Mutating a nanobody against a Niveibacterium PEP-CTERM protein

An aspartate stood out on one loop of the target, a negative charge right beside a phenylalanine ring. The target was a PEP-CTERM protein-sorting domain-containing protein from Niveibacterium, possibly just one domain of it, and the binder was a nanobody. Every structure and every effect on binding here came from computer prediction, and none was measured.

The target sequence: MIRTLTLAGLIALLPATSFAAPITSADGWQTFYFGDTGSSWLDAPAFDDTALPSHFELTLDHAALLQVTDGGFAGDRFDVQVNGKHLGFTSTVAAGTDDLGLDFDAAYASTTHSHGSWLLAAGSYTITGTAADSAFGAGIGALRVAEVPEPSSLAMLLGGLGLLGATRFARKR

The starting nanobody: QVQLQESGGGLVQPGGSLRLSCAASGTDFRLLGAGWYRQAPGKERELVASISTSGRTIYAESVEGRFTISRDNVKNTLYLQMNSLKPEDTAMYYCRDYWDGSWGQGTQVTVSS

Modelled complex:
């Protein structure tokens, strides 16, 4: 039992039942599904009882923005995690029947749909999340990696401000 | 109504390859993604691979590195390239459309020595 639990525990700490290629800034919006409030992001719609928790792998050779948005109907909100640690919440919005479907550019730019942006330094990351609010019990959202405008001194400055800004951005939550 | 038709199954030796196809009809290109599933006799249906609207592909651990899912949006067809086939890959293979959860009829894959 203990030796089996040790081996199974290591395997169970990884969502070892699914694999996906790492994402890059060239990939644009990458979708995830979710079910009820508190549920993990999923690799298939919540009506699929075989759906597994999503995880997005990315490796950055320089600083970049992680951006997350709701899609579909307004009112969902996400708890975003990086390497197993809470990064932040996407914005709080009212539930409603404003439906942007799969237009994640419009949703990210809107005041009706929950979204967020976080600066990540160069490094390797596993991105996961949960539905902090799921107004309709199911939905679809997306994340992407967006490049930070250069030059290098601006990227260095934003990296420093991003660290301070992330704490200030998150403190009122 | 969405109709899904799988093809390309058959009998193959261990180490061999097959390419499954799933042709969709009665719909347009507004898929929320799709997946390949399999069910061996006496076992529960399991995900094999999926592809999202954005083209992100997901694989079960048991097939990663051996199987490749792809989609042709012009033909509205889903593919599963299966390489290095093993006896445990023997199952009925189904495609599923994620727009409304529709299933195909299935295609049998049998890997035997």

Numbering ran sequentially along each chain, without an antibody scheme. In the starting model that aspartate, D48, met the binder's framework residue Y37 and CDR3 residue R96, while CDR2 stretched from target F19 to L102. Each variant mutated the working design, meaning the best binder so far.

1. R96P and Y98H changed CDR3, where R96 had formed a salt bridge with target D48 and leaned on F47, and Y98 had covered target A44 and P45. If these mutations went ahead, the prediction ran, the working design would be the better binder by far, so they were dropped. The variant could not be placed reliably. Proline removed the charge and may have distorted the loop, though histidine could have shared the blame.

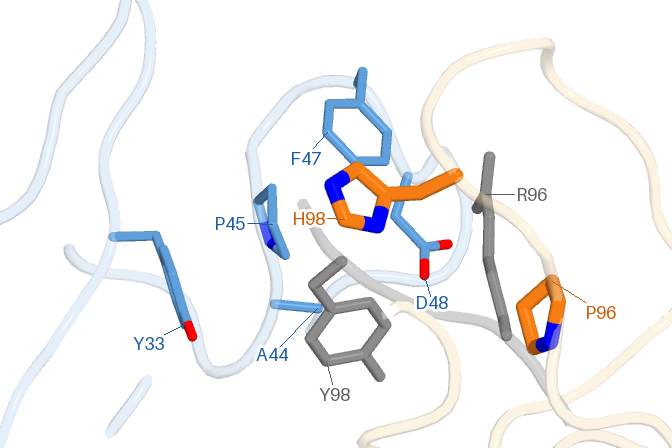
R96P and Y98H laid onto the earlier pose near target A44, P45, F47 and D48, with old side chains gray, new ones orange and target residues blue. In every panel, a dashed line is a polar contact in that particular model; the discussion ignores those that don't recur across predictions.

2. R56G and Y98W replaced a CDR2 arginine, which had hydrogen-bonded to the backbone of target H55 and rested on F56, and the tyrosine over target A44 and P45. As long as both were included, the binder was expected to underperform the working design badly, and neither was kept. No dependable binding geometry emerged. Glycine could not supply arginine's reach, and tryptophan may have been too bulky.

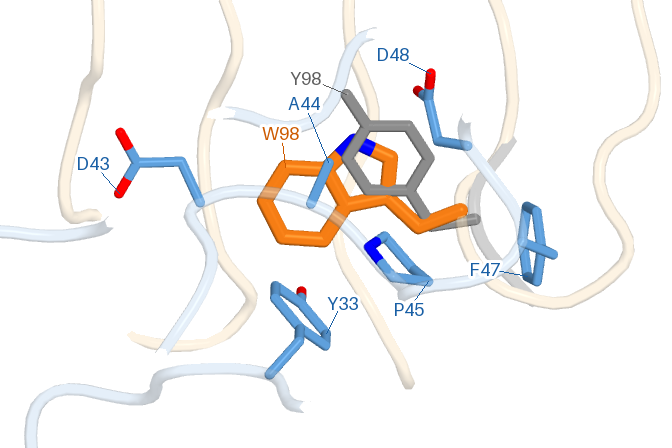
Y98W laid onto the earlier pose beside target Y33, A44 and P45.

3. T53Y and I58N altered CDR2, where T53 had touched target L102 and I58 had lain against target S18 and D43. Against the working design, the variant lost on predicted affinity and was set aside. Its placement was uncertain, so crowding by tyrosine and poorer packing by the polar asparagine remained guesses.

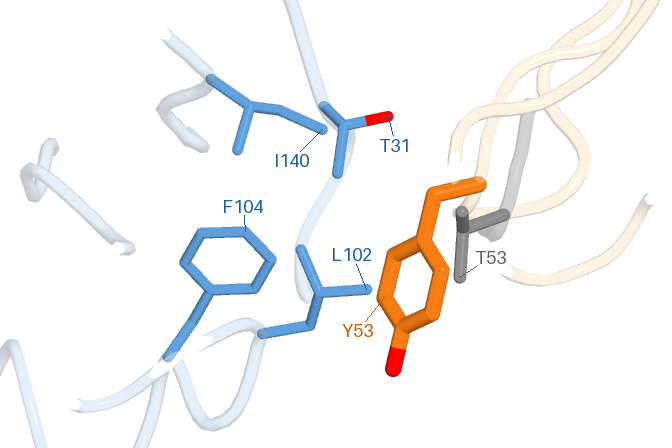
T53Y among target T31, L102, F104 and I140.

4. T57K and Y59I changed a CDR2 threonine that had grazed target F19 and A20, and a tyrosine whose backbone had hydrogen-bonded to that of F19. All told, the variant was predicted to bind more strongly, and it became the working design. I59 kept the backbone bond, while K57 only brushed target F19, A20 and A21. Such similar contacts did not explain the gain.

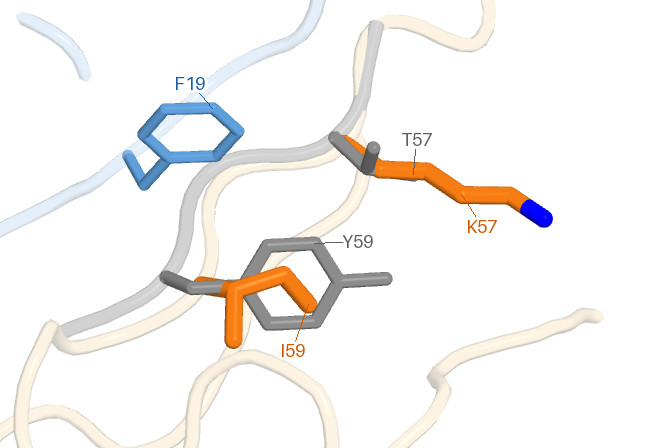
T57K and Y59I beside target F19.

5. T53I and I59W replaced the threonine then resting on target T31 and L102, and the isoleucine whose backbone paired with target F19. Predicted binding after these mutations improved, and both were carried forward. I53 additionally reached target I140, and W59 kept the backbone bond while lying against F19 and A20, although binder E61 lost a backbone hydrogen bond to target T17. Burying more nonpolar surface probably helped, at either position or both.

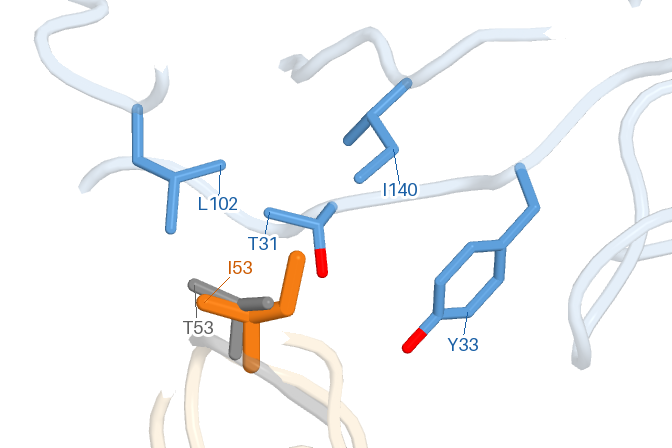
T53I among target T31, Y33, L102 and I140.

6. S50Y and K57M changed two lightly engaged CDR2 residues, S50 near target D43 and K57 near target F19 and A20. The affinity prediction came back sharply down, and the working design stood. The model found no convincing fit. Tyrosine may have lacked room where serine had sat, or the lysine's charge may have mattered.

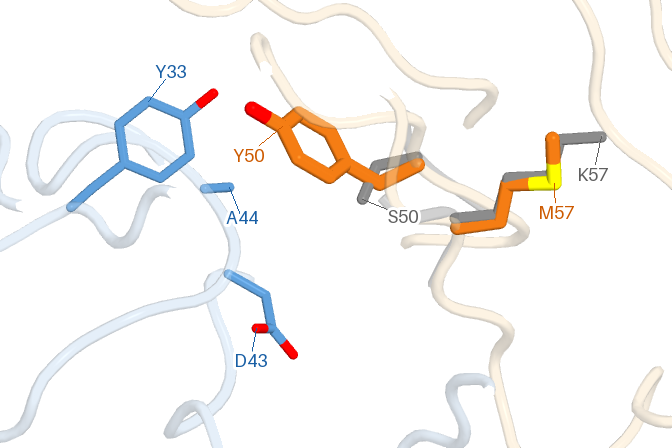
S50Y and K57M laid onto the earlier pose near target Y33, D43 and A44.

7. K57V and W59F replaced the lysine skimming target F19 and A20, and the tryptophan that covered both and bonded to the F19 backbone. If this pair was adopted, modelled binding would fall far short of the working design, so it was discarded. V57 skimmed the same residues, but F59 made only faint contact with F19, without the backbone bond. Loosening this edge plausibly hurt, as might losing the lysine.

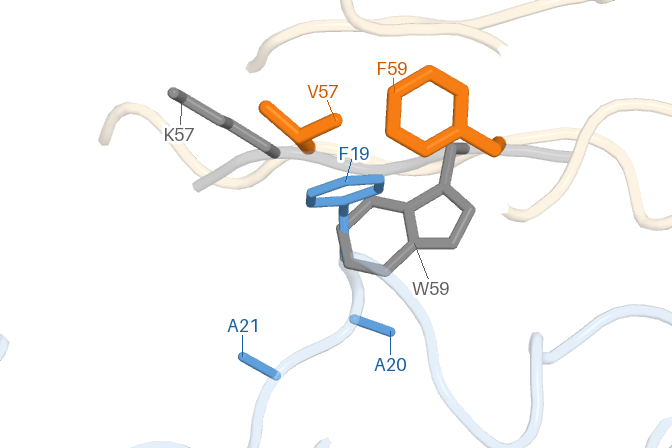
K57V and W59F beside target F19, A20 and A21.

8. S52G and R56T shortened a CDR2 serine at the fringe of target T31 and Y33, and the arginine that met target H55 and F56. With these included, the binder was predicted to trail the working design by a wide margin, and they were left behind. No trustworthy arrangement emerged. Threonine was probably too short to replace arginine, and glycine may have made the loop floppier.

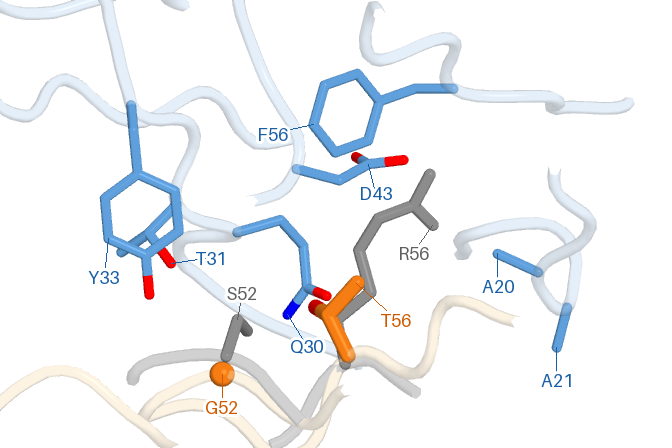
S52G and R56T laid onto the earlier pose near target T31, Y33, D43 and F56.

9. K57V and W59G returned to the lysine lightly touching target F19 and A20 and the tryptophan pressed against them. Against the working design, this variant lost heavily on computed affinity and was dropped. V57 stayed peripheral, and G59 held the backbone bond without the packing. Binder E61 shifted from target F19 to T17, and binder R56 gained a salt bridge to target D43. Those polar links apparently could not make up for the missing ring, the missing lysine, or both.

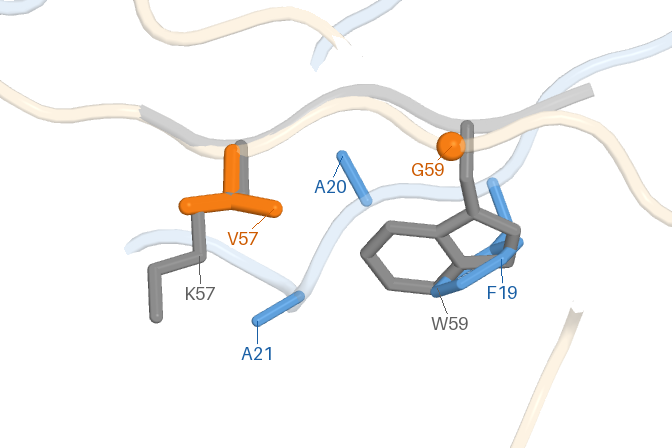
K57V and W59G beside target F19, A20 and A21.

10. I53L and G101V changed the isoleucine nestled against target T31, L102 and I140, and a CDR3 glycine just within reach of target F47. All told, the variant was expected to bind far more weakly, and it was not kept. L53 lost I140. V101 settled on F47, while binder R96 stopped packing there and binder Y37 stopped packing against target D48. Valine may have made its contact at its neighbors' expense, though its effect could not be separated from leucine's.

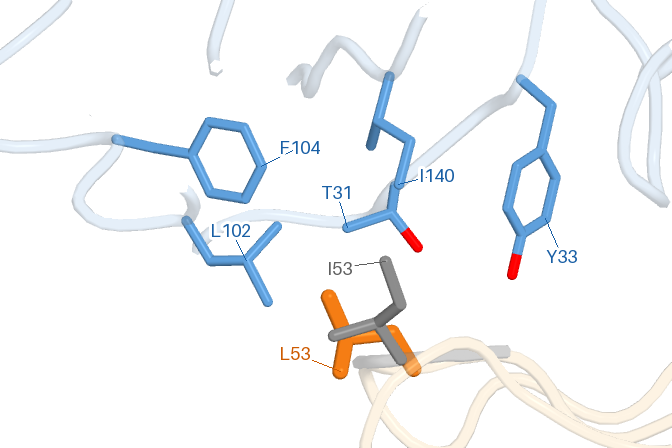
I53L among target T31, Y33, L102 and I140.

11. I53K and I58K put lysines where isoleucines had met target T31, L102 and I140 at one site and target D43 at the other. Computed binding afterward was greatly reduced, leaving the working design in place. The complex could not be modelled with confidence. A charge in the largely nonpolar patch was probably costly, whatever attraction D43 offered the other lysine.

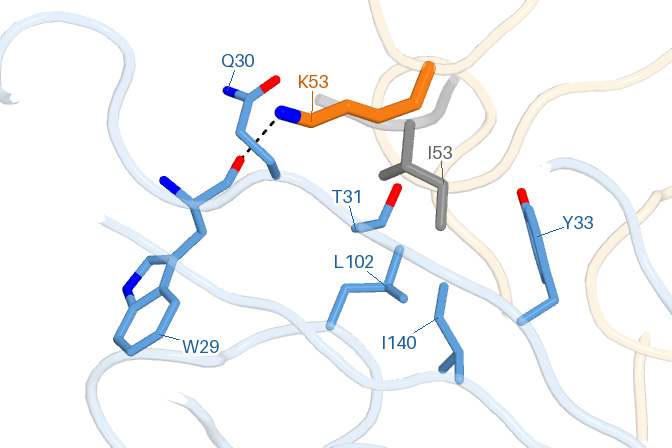
I53K near target T31, Y33, L102 and I140.

12. I53L and W59E replaced the same isoleucine on target T31, L102 and I140, along with the tryptophan on target F19 and A20. The affinity forecast pointed down, and both were dropped. This time L53 retained isoleucine's partners. E59 kept only the backbone bond, binder E64 left target F19, and binder E61 regained its backbone bond to target T17. Thinner packing around F19 seemed the likeliest cause.

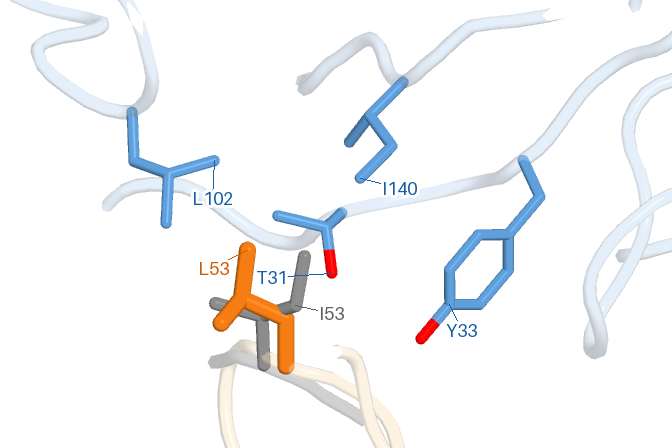
I53L beside target T31, Y33, L102 and I140.

13. S54N and W59E changed a CDR2 serine that had touched target Q30 and hydrogen-bonded to the T31 backbone, plus the tryptophan over target F19 and A20. If they went ahead, the working design was predicted to remain the better binder, so it stayed. N54 bonded to the backbone of target W29 instead, and binder I53 lost target I140. E59 again kept only its backbone bond, and binder E61 again paired with target T17. Lost packing at both sites may have outweighed the new bonds.

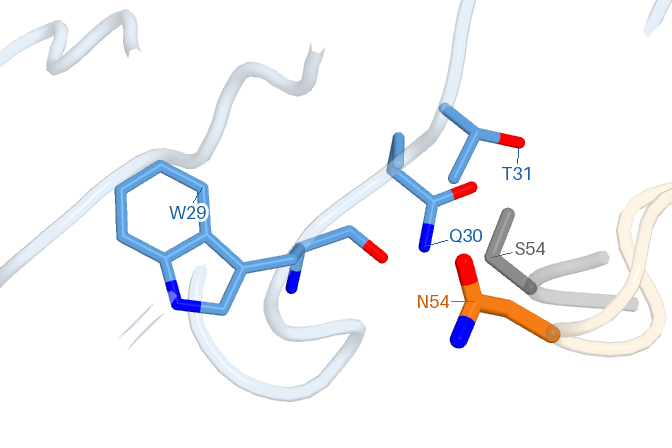
S54N beside target W29, Q30 and T31.

14. L32I and S52A altered a CDR1 leucine, which had made a backbone hydrogen bond to target Y33 and touched I140, and the serine grazing target T31 and Y33. As long as both were included, the binder was predicted to outbind the working design, which it replaced. I32 had no persistent target contact, and A52 merely brushed T31. However, binder I53 and Y98 now both met target Y33, and binder R96 added packing against target D48. The benefit was plausibly indirect, with the loops settling differently.

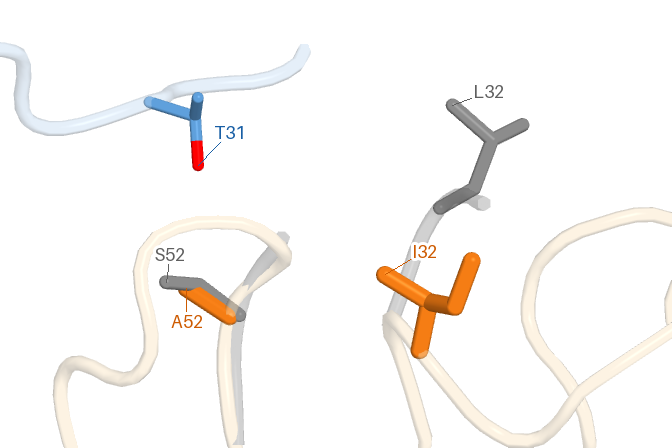
L32I and S52A near target T31, with the earlier binder laid onto the variant's pose.

15. R56Q and W59V replaced the arginine, by then salt-bridged to target D43 as well as meeting H55 and F56, and the tryptophan on target F19 and A20. Against the working design, the variant lost badly on predicted affinity and was discarded. It had no well-defined position on the target. Glutamine lacked the charge and valine the broad ring, and either loss could have contributed.

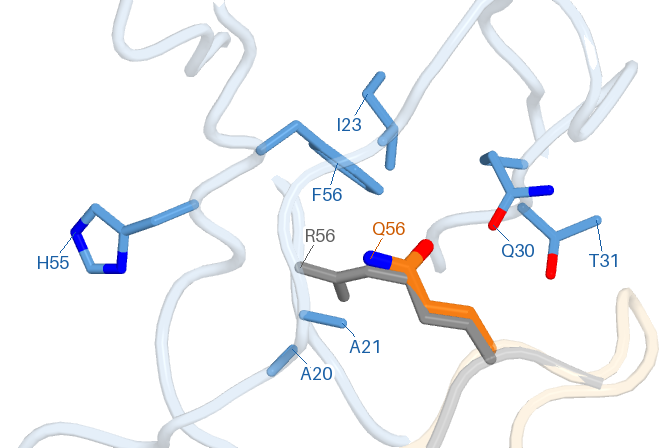
R56Q laid onto the earlier pose near target Q30, T31, H55 and F56.

The best design overall was variant 14, which carried L32I, S52A, T53I, T57K and Y59W. It was predicted to bind far better than the start, and its interface was modelled with confidence.

The final sequence: QVQLQESGGGLVQPGGSLRLSCAASGTDFRLIGAGWYRQAPGKERELVASIAISGRKIWAESVEGRFTISRDNVKNTLYLQMNSLKPEDTAMYYCRDYWDGSWGQGTQVTVSS

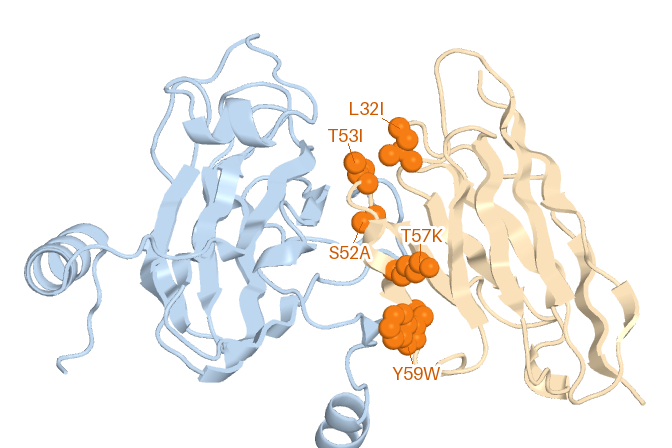
The whole final complex, with the target pale blue, the binder pale orange and side chains that differ from the start as orange spheres.

So what did this target want? Because mutations came in pairs, each preference remained an inference. The predictions favored isoleucine at binder position 53, against target T31, Y33, L102 and I140, and tryptophan at 59, adding a broad ring over target F19 and A20 to a backbone bond. They favored arginines at 56 and 96, each pairing with a target aspartate, D43 or D48, while resting on a phenylalanine. Binder Y37, S54, I58, Y98, E61 and E64 filled out the interface, with I32, A52 and K57 favored despite little direct contact.

The predictions went against pairs that removed either arginine, replaced K57, shrank W59, made position 58 polar, put tyrosine, lysine or even leucine at 53, or added bulk at 50, 54 or 101. They favored broader nonpolar packing from CDR2, with the charged anchors left intact.